The starting design is a 93-residue minibinder with three helices, set against a putative Fis-like DNA-binding protein from Piscirickettsia.

Target sequence: MSDETEKTLRHHVEDAVAKFLADSEGCHLTNLYEVILKEVEIPLIETALAFTAGNQSETARMLGINRGTLRKKIRQYSIE

Starting binder: SWIEEIEEEVMRAIIRMYIALGLIESKSISIRDRRKLIALAERYIKELESLLEELEKNPNDPRARKLAKFLERILKRFRKRFEKAEEELEKQQ

A model of the two together, with the target as the first chain:
């Protein structure tokens, strides 16, 4: 019962985004969604590629996206 | 505990720093707003540096040492991106 406070990924992301929006008050932000997705997708793809030893077919299967999509993101983000 | 609180502060500050840098680098932001975001990113770097100093006060704690090593590495990467952003802004003025 006393351990009902749960610190989840969603909670930390919510707190960080809320504080960032407060900190950036007055800025006209037009691409926040794409920026946040990119910052999450890059480490996700890099980590998955490291886990599969660079096997893009296995990585795509792990991430639940087709291989063509994965290859496009790798090129777009300049992932090595 | 104190280490758990610092771990959470580090994580949240890192997230905020990634957002700020991503927006600065996107080039879709006005020069005025980019200047404000660069100033904000500098504050986040100083916040992370302060947290690193707190961790270094407890060199015998293995969790603090591990987090400090991680934070040193990510700060090095953040400083590189921040310095590049400052250089780019000066070229546009």
């Amino acid at each position: 019962m006393s351990d009902e406070t749960e610190k989840t990924l969603r909670h930390h992301v919510e707190d960080a985004v809320a504080k960032f929006l407060a900190d950036s008050e007055g800025c006209h932000l037009t691409n926040l969604y794409e920026v946040i997705l990119k910052e999450v997708e890059i480490p996700l793809i890099e980590t998955a590629l490291a886990f599969t030893a660079g096997n893009q077919s296995e990585t795509a299967r792990m991430l639940g996206i087709n291989r063509g999509t994965l290859r496009k993101k790798i090129r777009q983000y300049s992932i090595e | 505990s104190w280490i758990e609180e610092i771990e959470e502060e580090v994580m949240r500050a890192i997230i905020r720093m990634y957002i700020a840098l991503g927006l600065i680098e996107s080039k879709s932001i006005s020069i005025r707003d980019r200047r404000k975001l660069i100033a904000l990113a500098e504050r986040y770097i100083k916040e992370l540096e302060s947290l690193l100093e707190e961790l270094e006060k407890n060199p015998n704690d293995p969790r603090a040492r591990k987090l400090a090593k991680f934070l040193e590495r990510i700060l090095k990467r953040f400083r590189k991106r921040f310095e590049k952003a400052e250089e780019e802004l000066e070229k546009q003025q």

The binder's first helix runs along target H12, V13 and A16, then meets a hydrophobic patch formed by F20, L32, V35 and I36. Its second helix covers target F20, D23, S24 and C27, while the loop between them hydrogen-bonds to target N31. From the third helix, R81 forms a salt bridge with target E39. All structures and binding changes here come from prediction, and none is measured.

## Trial 1: I19Q+R43A

In the binder, I19 rests against target F20 and I36, while R43 grazes target D23. Benchmarked against the starting design, the variant ranks far lower for predicted binding. It has no reliable placement on the target. A polar amide in the hydrophobic patch is the likelier cause, though the replacements are not tested separately.

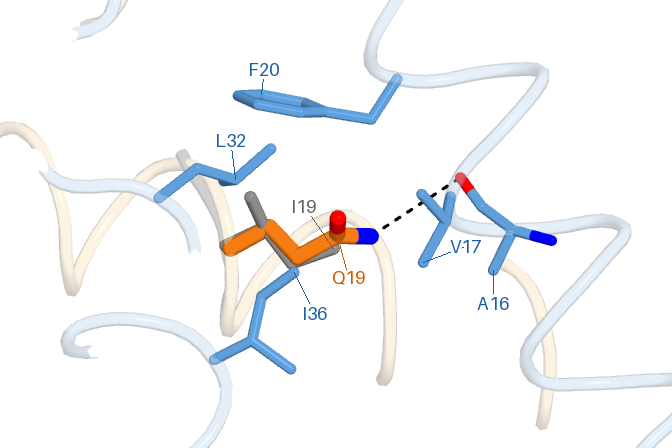
I19Q near target V17, F20, L32 and I36, with the old side chain gray, the new one orange and target residues blue. Each close-up shows one of several predicted models, with close polar atoms joined by dashes; the text counts only contacts that most of the models share.

## Trial 2: Y18H+D33V

Binder Y18 lies against target E39, and D33 touches target C27 and hydrogen-bonds to the backbone of H28. Carrying these replacements, the binder is expected to attach less firmly. H18 gains a hydrogen bond to target E39, but V33 keeps only the C27 contact. Valine's side chain cannot hydrogen-bond, which may loosen the second helix.

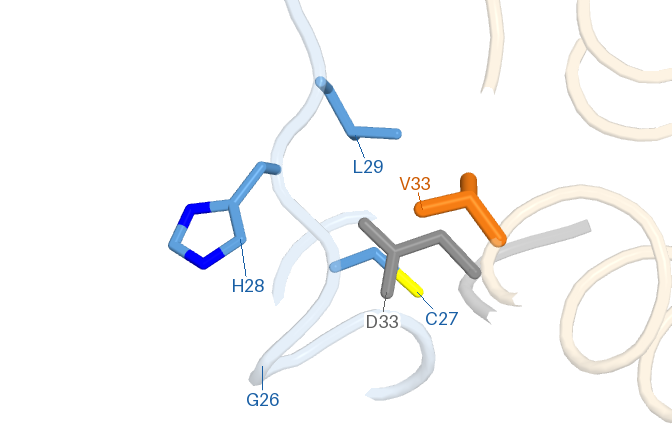
D33V beside target G26, C27, H28 and L29.

## Trial 3: M11L+R16E

Binder M11 touches target H12, and R16 lies across target A16, K19 and F20, close to the lysine's positive charge. In a word, the prediction is neutral, and the starting design stays. L11 keeps its contact. E16 forms a salt bridge with target K19 but leaves F20 and approaches the negative D23, so gains and losses may cancel.

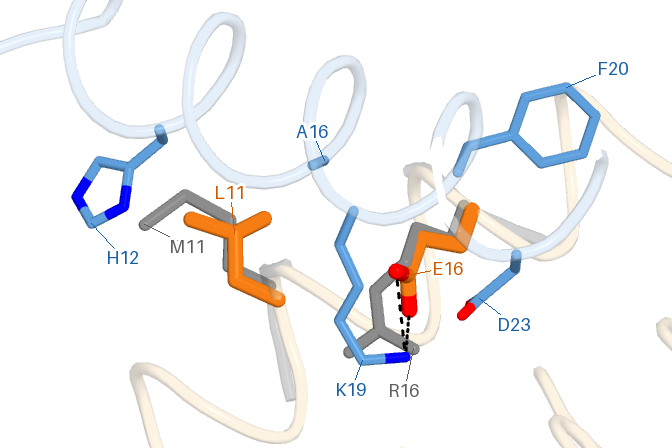
R16E and M11L with target H12, A16, K19, F20 and D23.

## Trial 4: L37S+R81I

Binder L37 contacts target F20 and C27, and R81 pairs with target E39. In simulations of the complex, the variant is predicted to bind far less favorably than the starting design. No dependable pose emerges. Serine offers little hydrophobic surface and isoleucine cannot form a salt bridge, so either could be responsible.

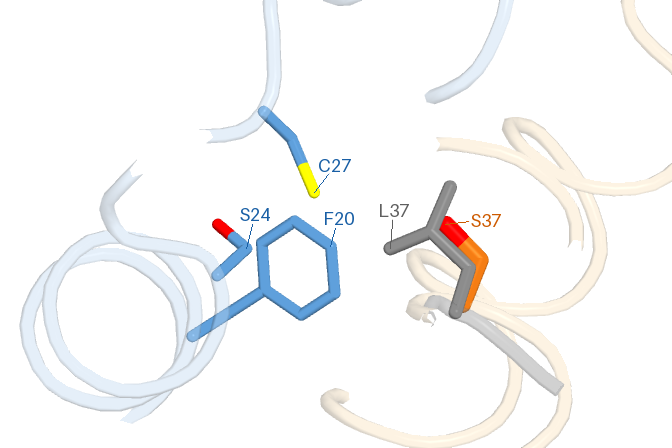
L37S, laid onto the earlier design's pose, with target F20, S24 and C27.

## Trial 5: M11I+L23M

Binder M11 sits against target H12, and L23 against target F20, L32 and V35. The variant ranks higher for predicted binding and becomes the best design so far. I11 still meets target H12, while M23 keeps leucine's partners and adds target L29. Binder I19 also reaches target V17. The longer, flexible methionine plausibly fills the patch better, although I11 may share the credit.

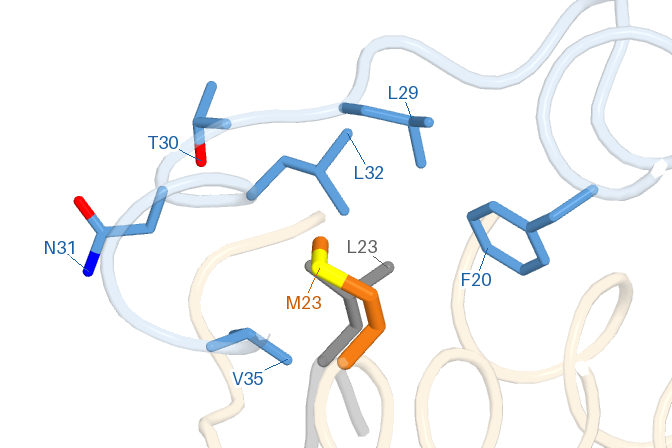
L23M among target F20, L29, L32 and V35.

## Trial 6: I11K+S26G

Binder I11 touches target H12, and S26, in the loop, brushes target V35. With this pair, the binder is predicted to attach far less firmly. K11 still reaches target H12, but G26 has no lasting contact. The loop also loses S28's hydrogen bonds to target T30 and I29's contact with target L29. Glycine may leave it too flexible, and a charge may be unwelcome at position 11.

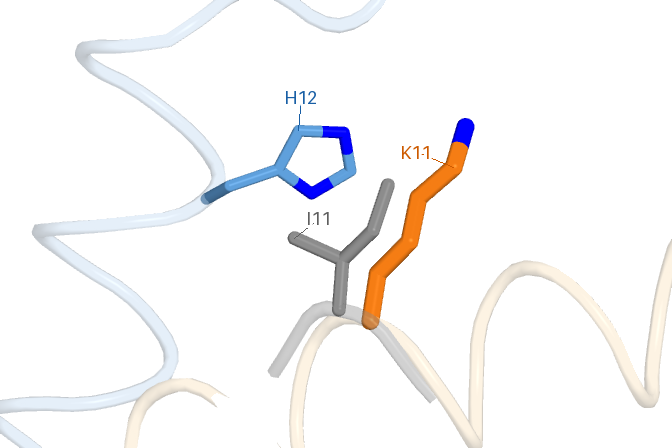
I11K beside target H12.

## Trial 7: M23R+R81V

Binder M23 lies among target F20, L29, L32 and V35, while R81 bridges to target E39. The computed verdict is much worse. The variant cannot be placed with confidence. It probably suffers from putting a charge into the hydrophobic patch, from losing the salt bridge, or from both.

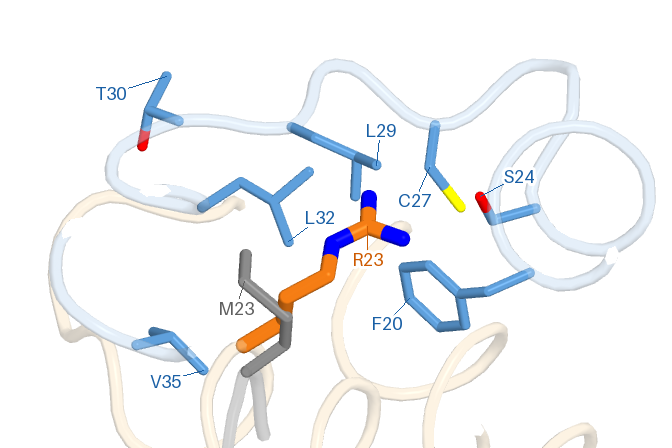
M23R, laid onto the earlier design's pose, with target F20, L29, L32 and V35.

## Trial 8: S1G+K36E

Binder S1 makes no stable contact, and K36 leans on target C27. In the modelled complex, the variant binds about as favorably as the best design so far and is not adopted. G1 stays clear of the target, and E36 only skims target C27. Position 36 seems peripheral enough to tolerate a reversed charge.

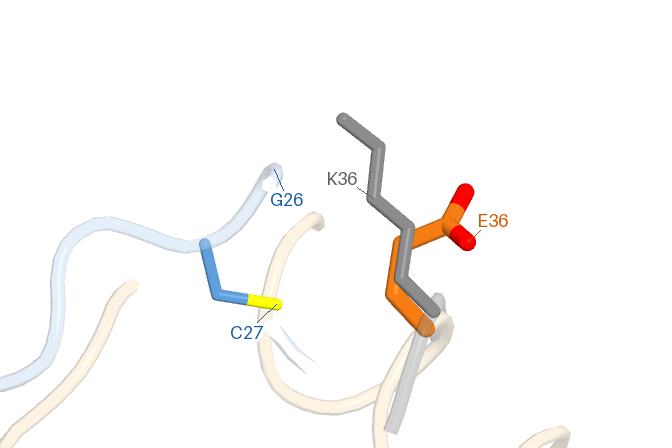
K36E near target G26 and C27.

## Trial 9: E8N+S26N

Binder E8 touches target K7 and H12, and S26 lightly contacts target V35. Benchmarked against the best design so far, the variant ranks higher for predicted binding, and both replacements are kept. N8 adds a hydrogen bond to target H12. N26 settles against target V35 and hydrogen-bonds to the backbone of T30, while binder S28 gives up its bonds to that residue. Asparagine's short amide can both donate and accept hydrogen bonds, which may help at either site.

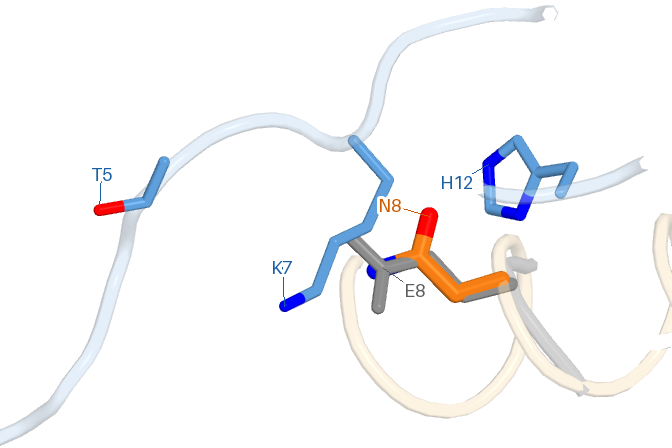
E8N with target T5, K7 and H12.

## Trial 10: L37V+Y44Q

Binder L37 touches target F20 and C27, and Y44 lies against target D23 and hydrogen-bonds to it. Carrying these replacements, the binder is expected to hold far less firmly. V37 keeps only target F20, Q44 makes no steady contact, and binder L40 slips off F20. Both new side chains are probably too short to keep the second helix seated.

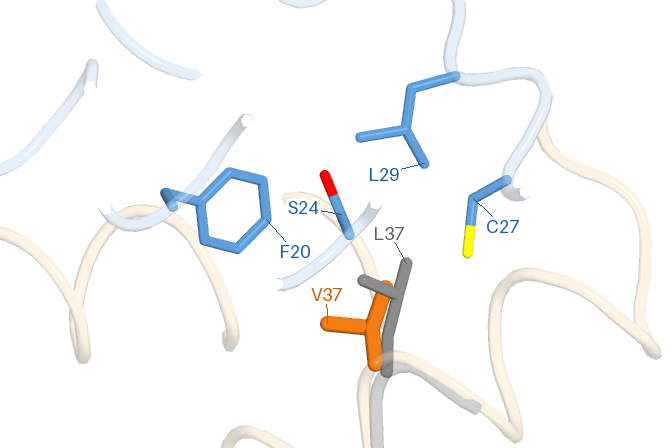
L37V with target F20, S24, C27 and L29.

## Trial 11: I11V+L40A

Binder I11 contacts target H12, and L40 spans target F20, D23 and S24. The prediction, in a word, is worse. V11 retains its partner, but A40 loses all of leucine's, and binder L37 leaves target C27. A gap under the second helix is the likeliest explanation.

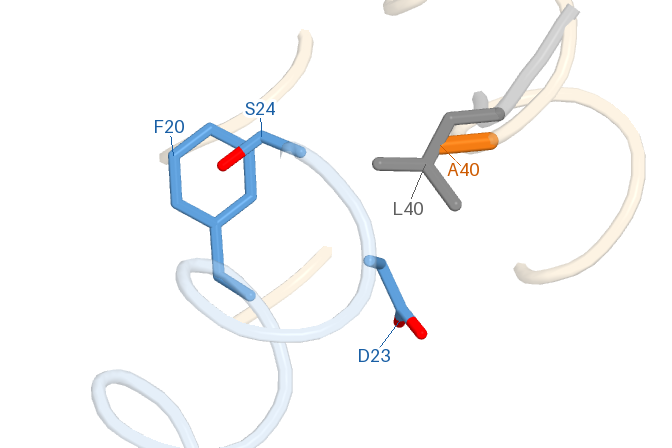
L40A facing target F20, D23 and S24.

## Trial 12: Y18M+R81A

Binder Y18 now only grazes target E39, the salt-bridge partner of R81. The variant is predicted to bind less favorably than the best design so far. M18 rests against target E39, while A81 has no stable contact. A nonpolar touch on a glutamate is probably a poor substitute for a charge pair.

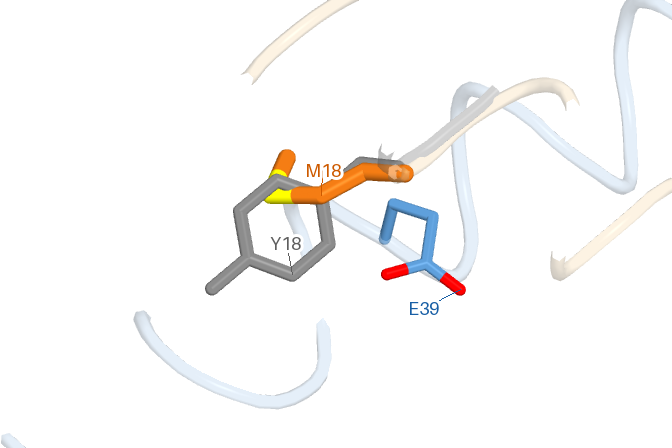
Y18M beside target E39.

## Trial 13: Y18E+N26H

Binder Y18 sits at the edge of target E39, and N26 contacts target V35 and the backbone of T30. The variant ranks far lower for predicted binding. E18 puts a negative charge beside target E39. H26 touches target N31 and V35 and hydrogen-bonds to E34, but loses the T30 bond. Repulsion and a shifted loop could both contribute.

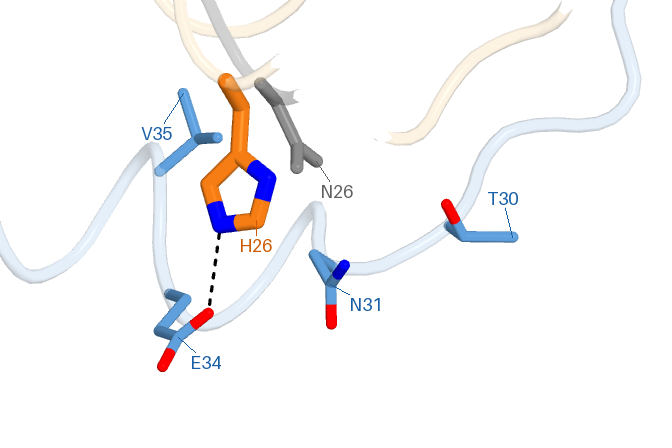
N26H with target T30, N31, E34 and V35.

## Trial 14: R16K+R81K

Binder R16 lies over target A16 and K19, and R81 pairs with target E39. With lysine at both positions, the binder is predicted to attach less firmly. K16 gains a salt bridge to target D23, but K81 no longer holds E39. Charge alone seems insufficient at position 81, where arginine's reach and broad guanidinium group may matter.

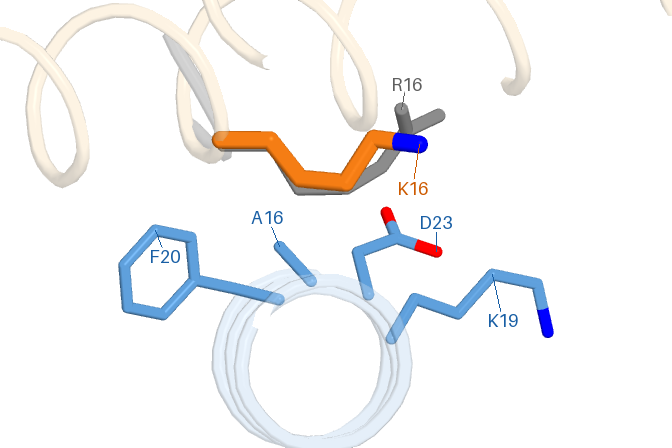
R16K with target A16, K19, F20 and D23.

## Trial 15: I29R+D33Q

Binder I29 touches target L29 and T30, while D33 contacts target C27 and the backbone of H28. The computed result is worse. R29 hydrogen-bonds to the backbone of target T30 and Q33 to that of C27 and H28. However, the old packing contacts disappear, as does binder N26's bond to T30. The new hydrogen bonds apparently fail to repay these losses.

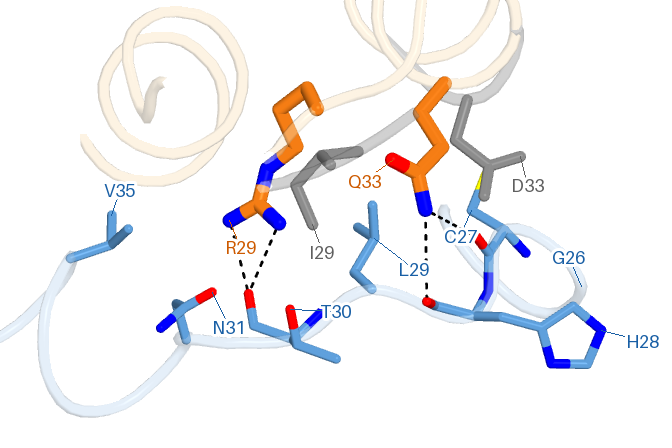
D33Q and I29R along target C27, H28, L29 and T30.

## Trial 16: S28V+L37D

Binder S28 brushes target T30 and N31, and L37 rests on target F20 and C27. In simulations, the variant's computed binding is far less favorable than that of the best design so far. Its position on the target is unresolved. Burying a carboxylate against a phenyl ring is costly, so binder D37 is the stronger suspect.

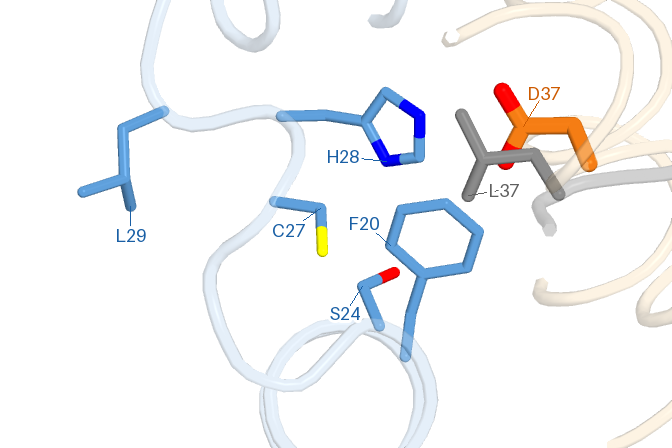
L37D, laid onto the earlier design's pose, with target F20, S24, C27 and L29.

## Trial 17: K36P+R81I

Binder K36 touches target C27, and R81 bridges to target E39. Against the best design so far, the variant ranks far lower for predicted binding. P36 still meets target C27, but I81 has no lasting partner. Beyond the lost salt bridge, proline may distort the second helix, since it lacks the backbone hydrogen that helices rely on.

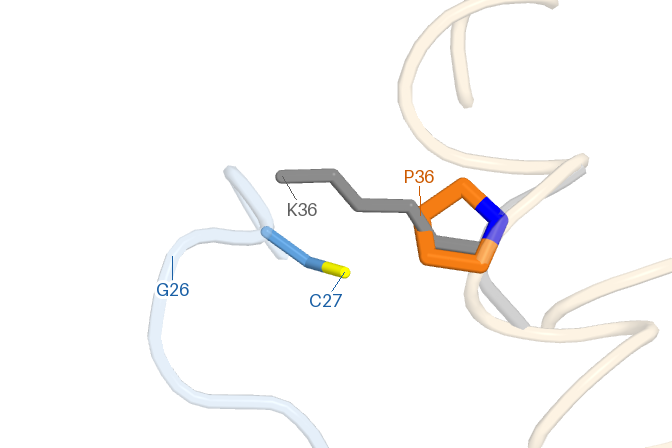
K36P near target G26 and C27.

## Trial 18: S28G+D33E

Binder S28 lightly touches target T30 and N31, and D33 meets target C27 and the backbone of H28. Carrying this pair, the binder is expected to attach less firmly. E33 preserves aspartate's interactions and lies closer against target H28, while G28 only skims T30. Binder I29 loses target L29, perhaps because the loop loosens, but the contacts offer no clear explanation.

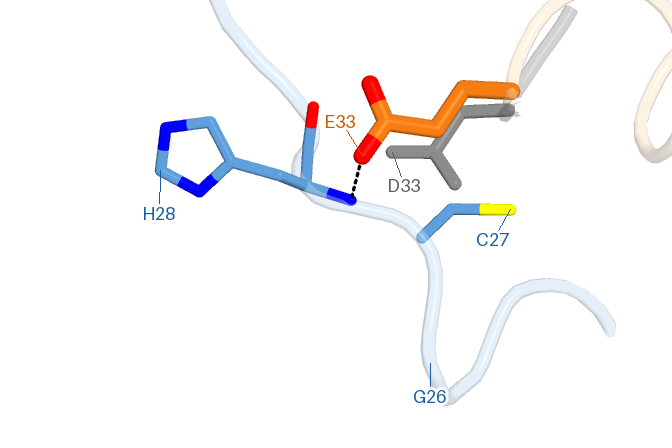
D33E beside target G26, C27 and H28.

## Trial 19: E4I+R12G

Binder E4 has no steady contact, and R12 lies against target H12 and D15. In a word, the prediction is better, and both replacements are kept. I4 touches target E6, G12 only grazes target H12 and A16, and binder R63 gains a salt bridge to E6. Removing a negative charge near that glutamate may help, and losing arginine's bulk may let the helix resettle. Neither effect is isolated.

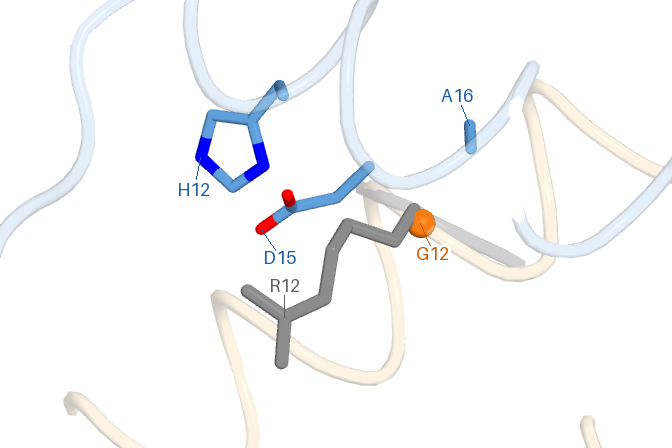
R12G facing target H12, D15 and A16.

## What the target wants

The best design overall carries E4I+E8N+M11I+R12G+L23M+S26N. It is predicted to bind far better than the start, with a confidently modelled interface.

Final binder: SWIIEIENEVIGAIIRMYIALGMIENKSISIRDRRKLIALAERYIKELESLLEELEKNPNDPRARKLAKFLERILKRFRKRFEKAEEELEKQQ

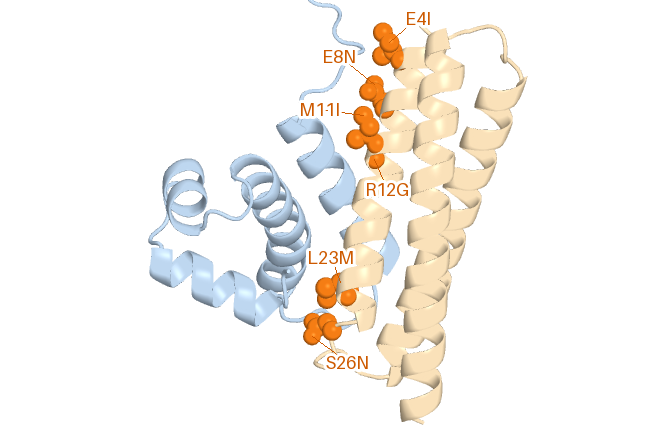
The final complex, with the target pale blue, the binder pale orange and side chains that differ from the start as orange spheres.

Because every trial pairs two replacements, preferences at single positions remain inferences. Above all, the predictions favor hydrophobic cover around target F20, supplied by binder I19, M23, L37 and L40. Methionine at 23 extends that cover to target L29. Every variant that makes one of these four polar, charged or smaller has weaker predicted binding.

Around this core, the predictions favor well-placed polar groups on the binder: N26 to the backbone of target T30, D33 to the backbone of H28, Y44 to D23 and R81 to E39. No variant lacking R81 keeps pace in predicted binding, even with lysine there. Near the target's N-terminal end, the predictions favor binder I4 by E6, N8 and a nonpolar residue 11 by H12, and a small residue 12.

Binder positions 1, 16 and 36 appear more tolerant. The predictions argue against an acid at binder position 18, glycine in the loop at 26 or 28, proline in the second helix, and trading hydrophobic contact for extra hydrogen bonds.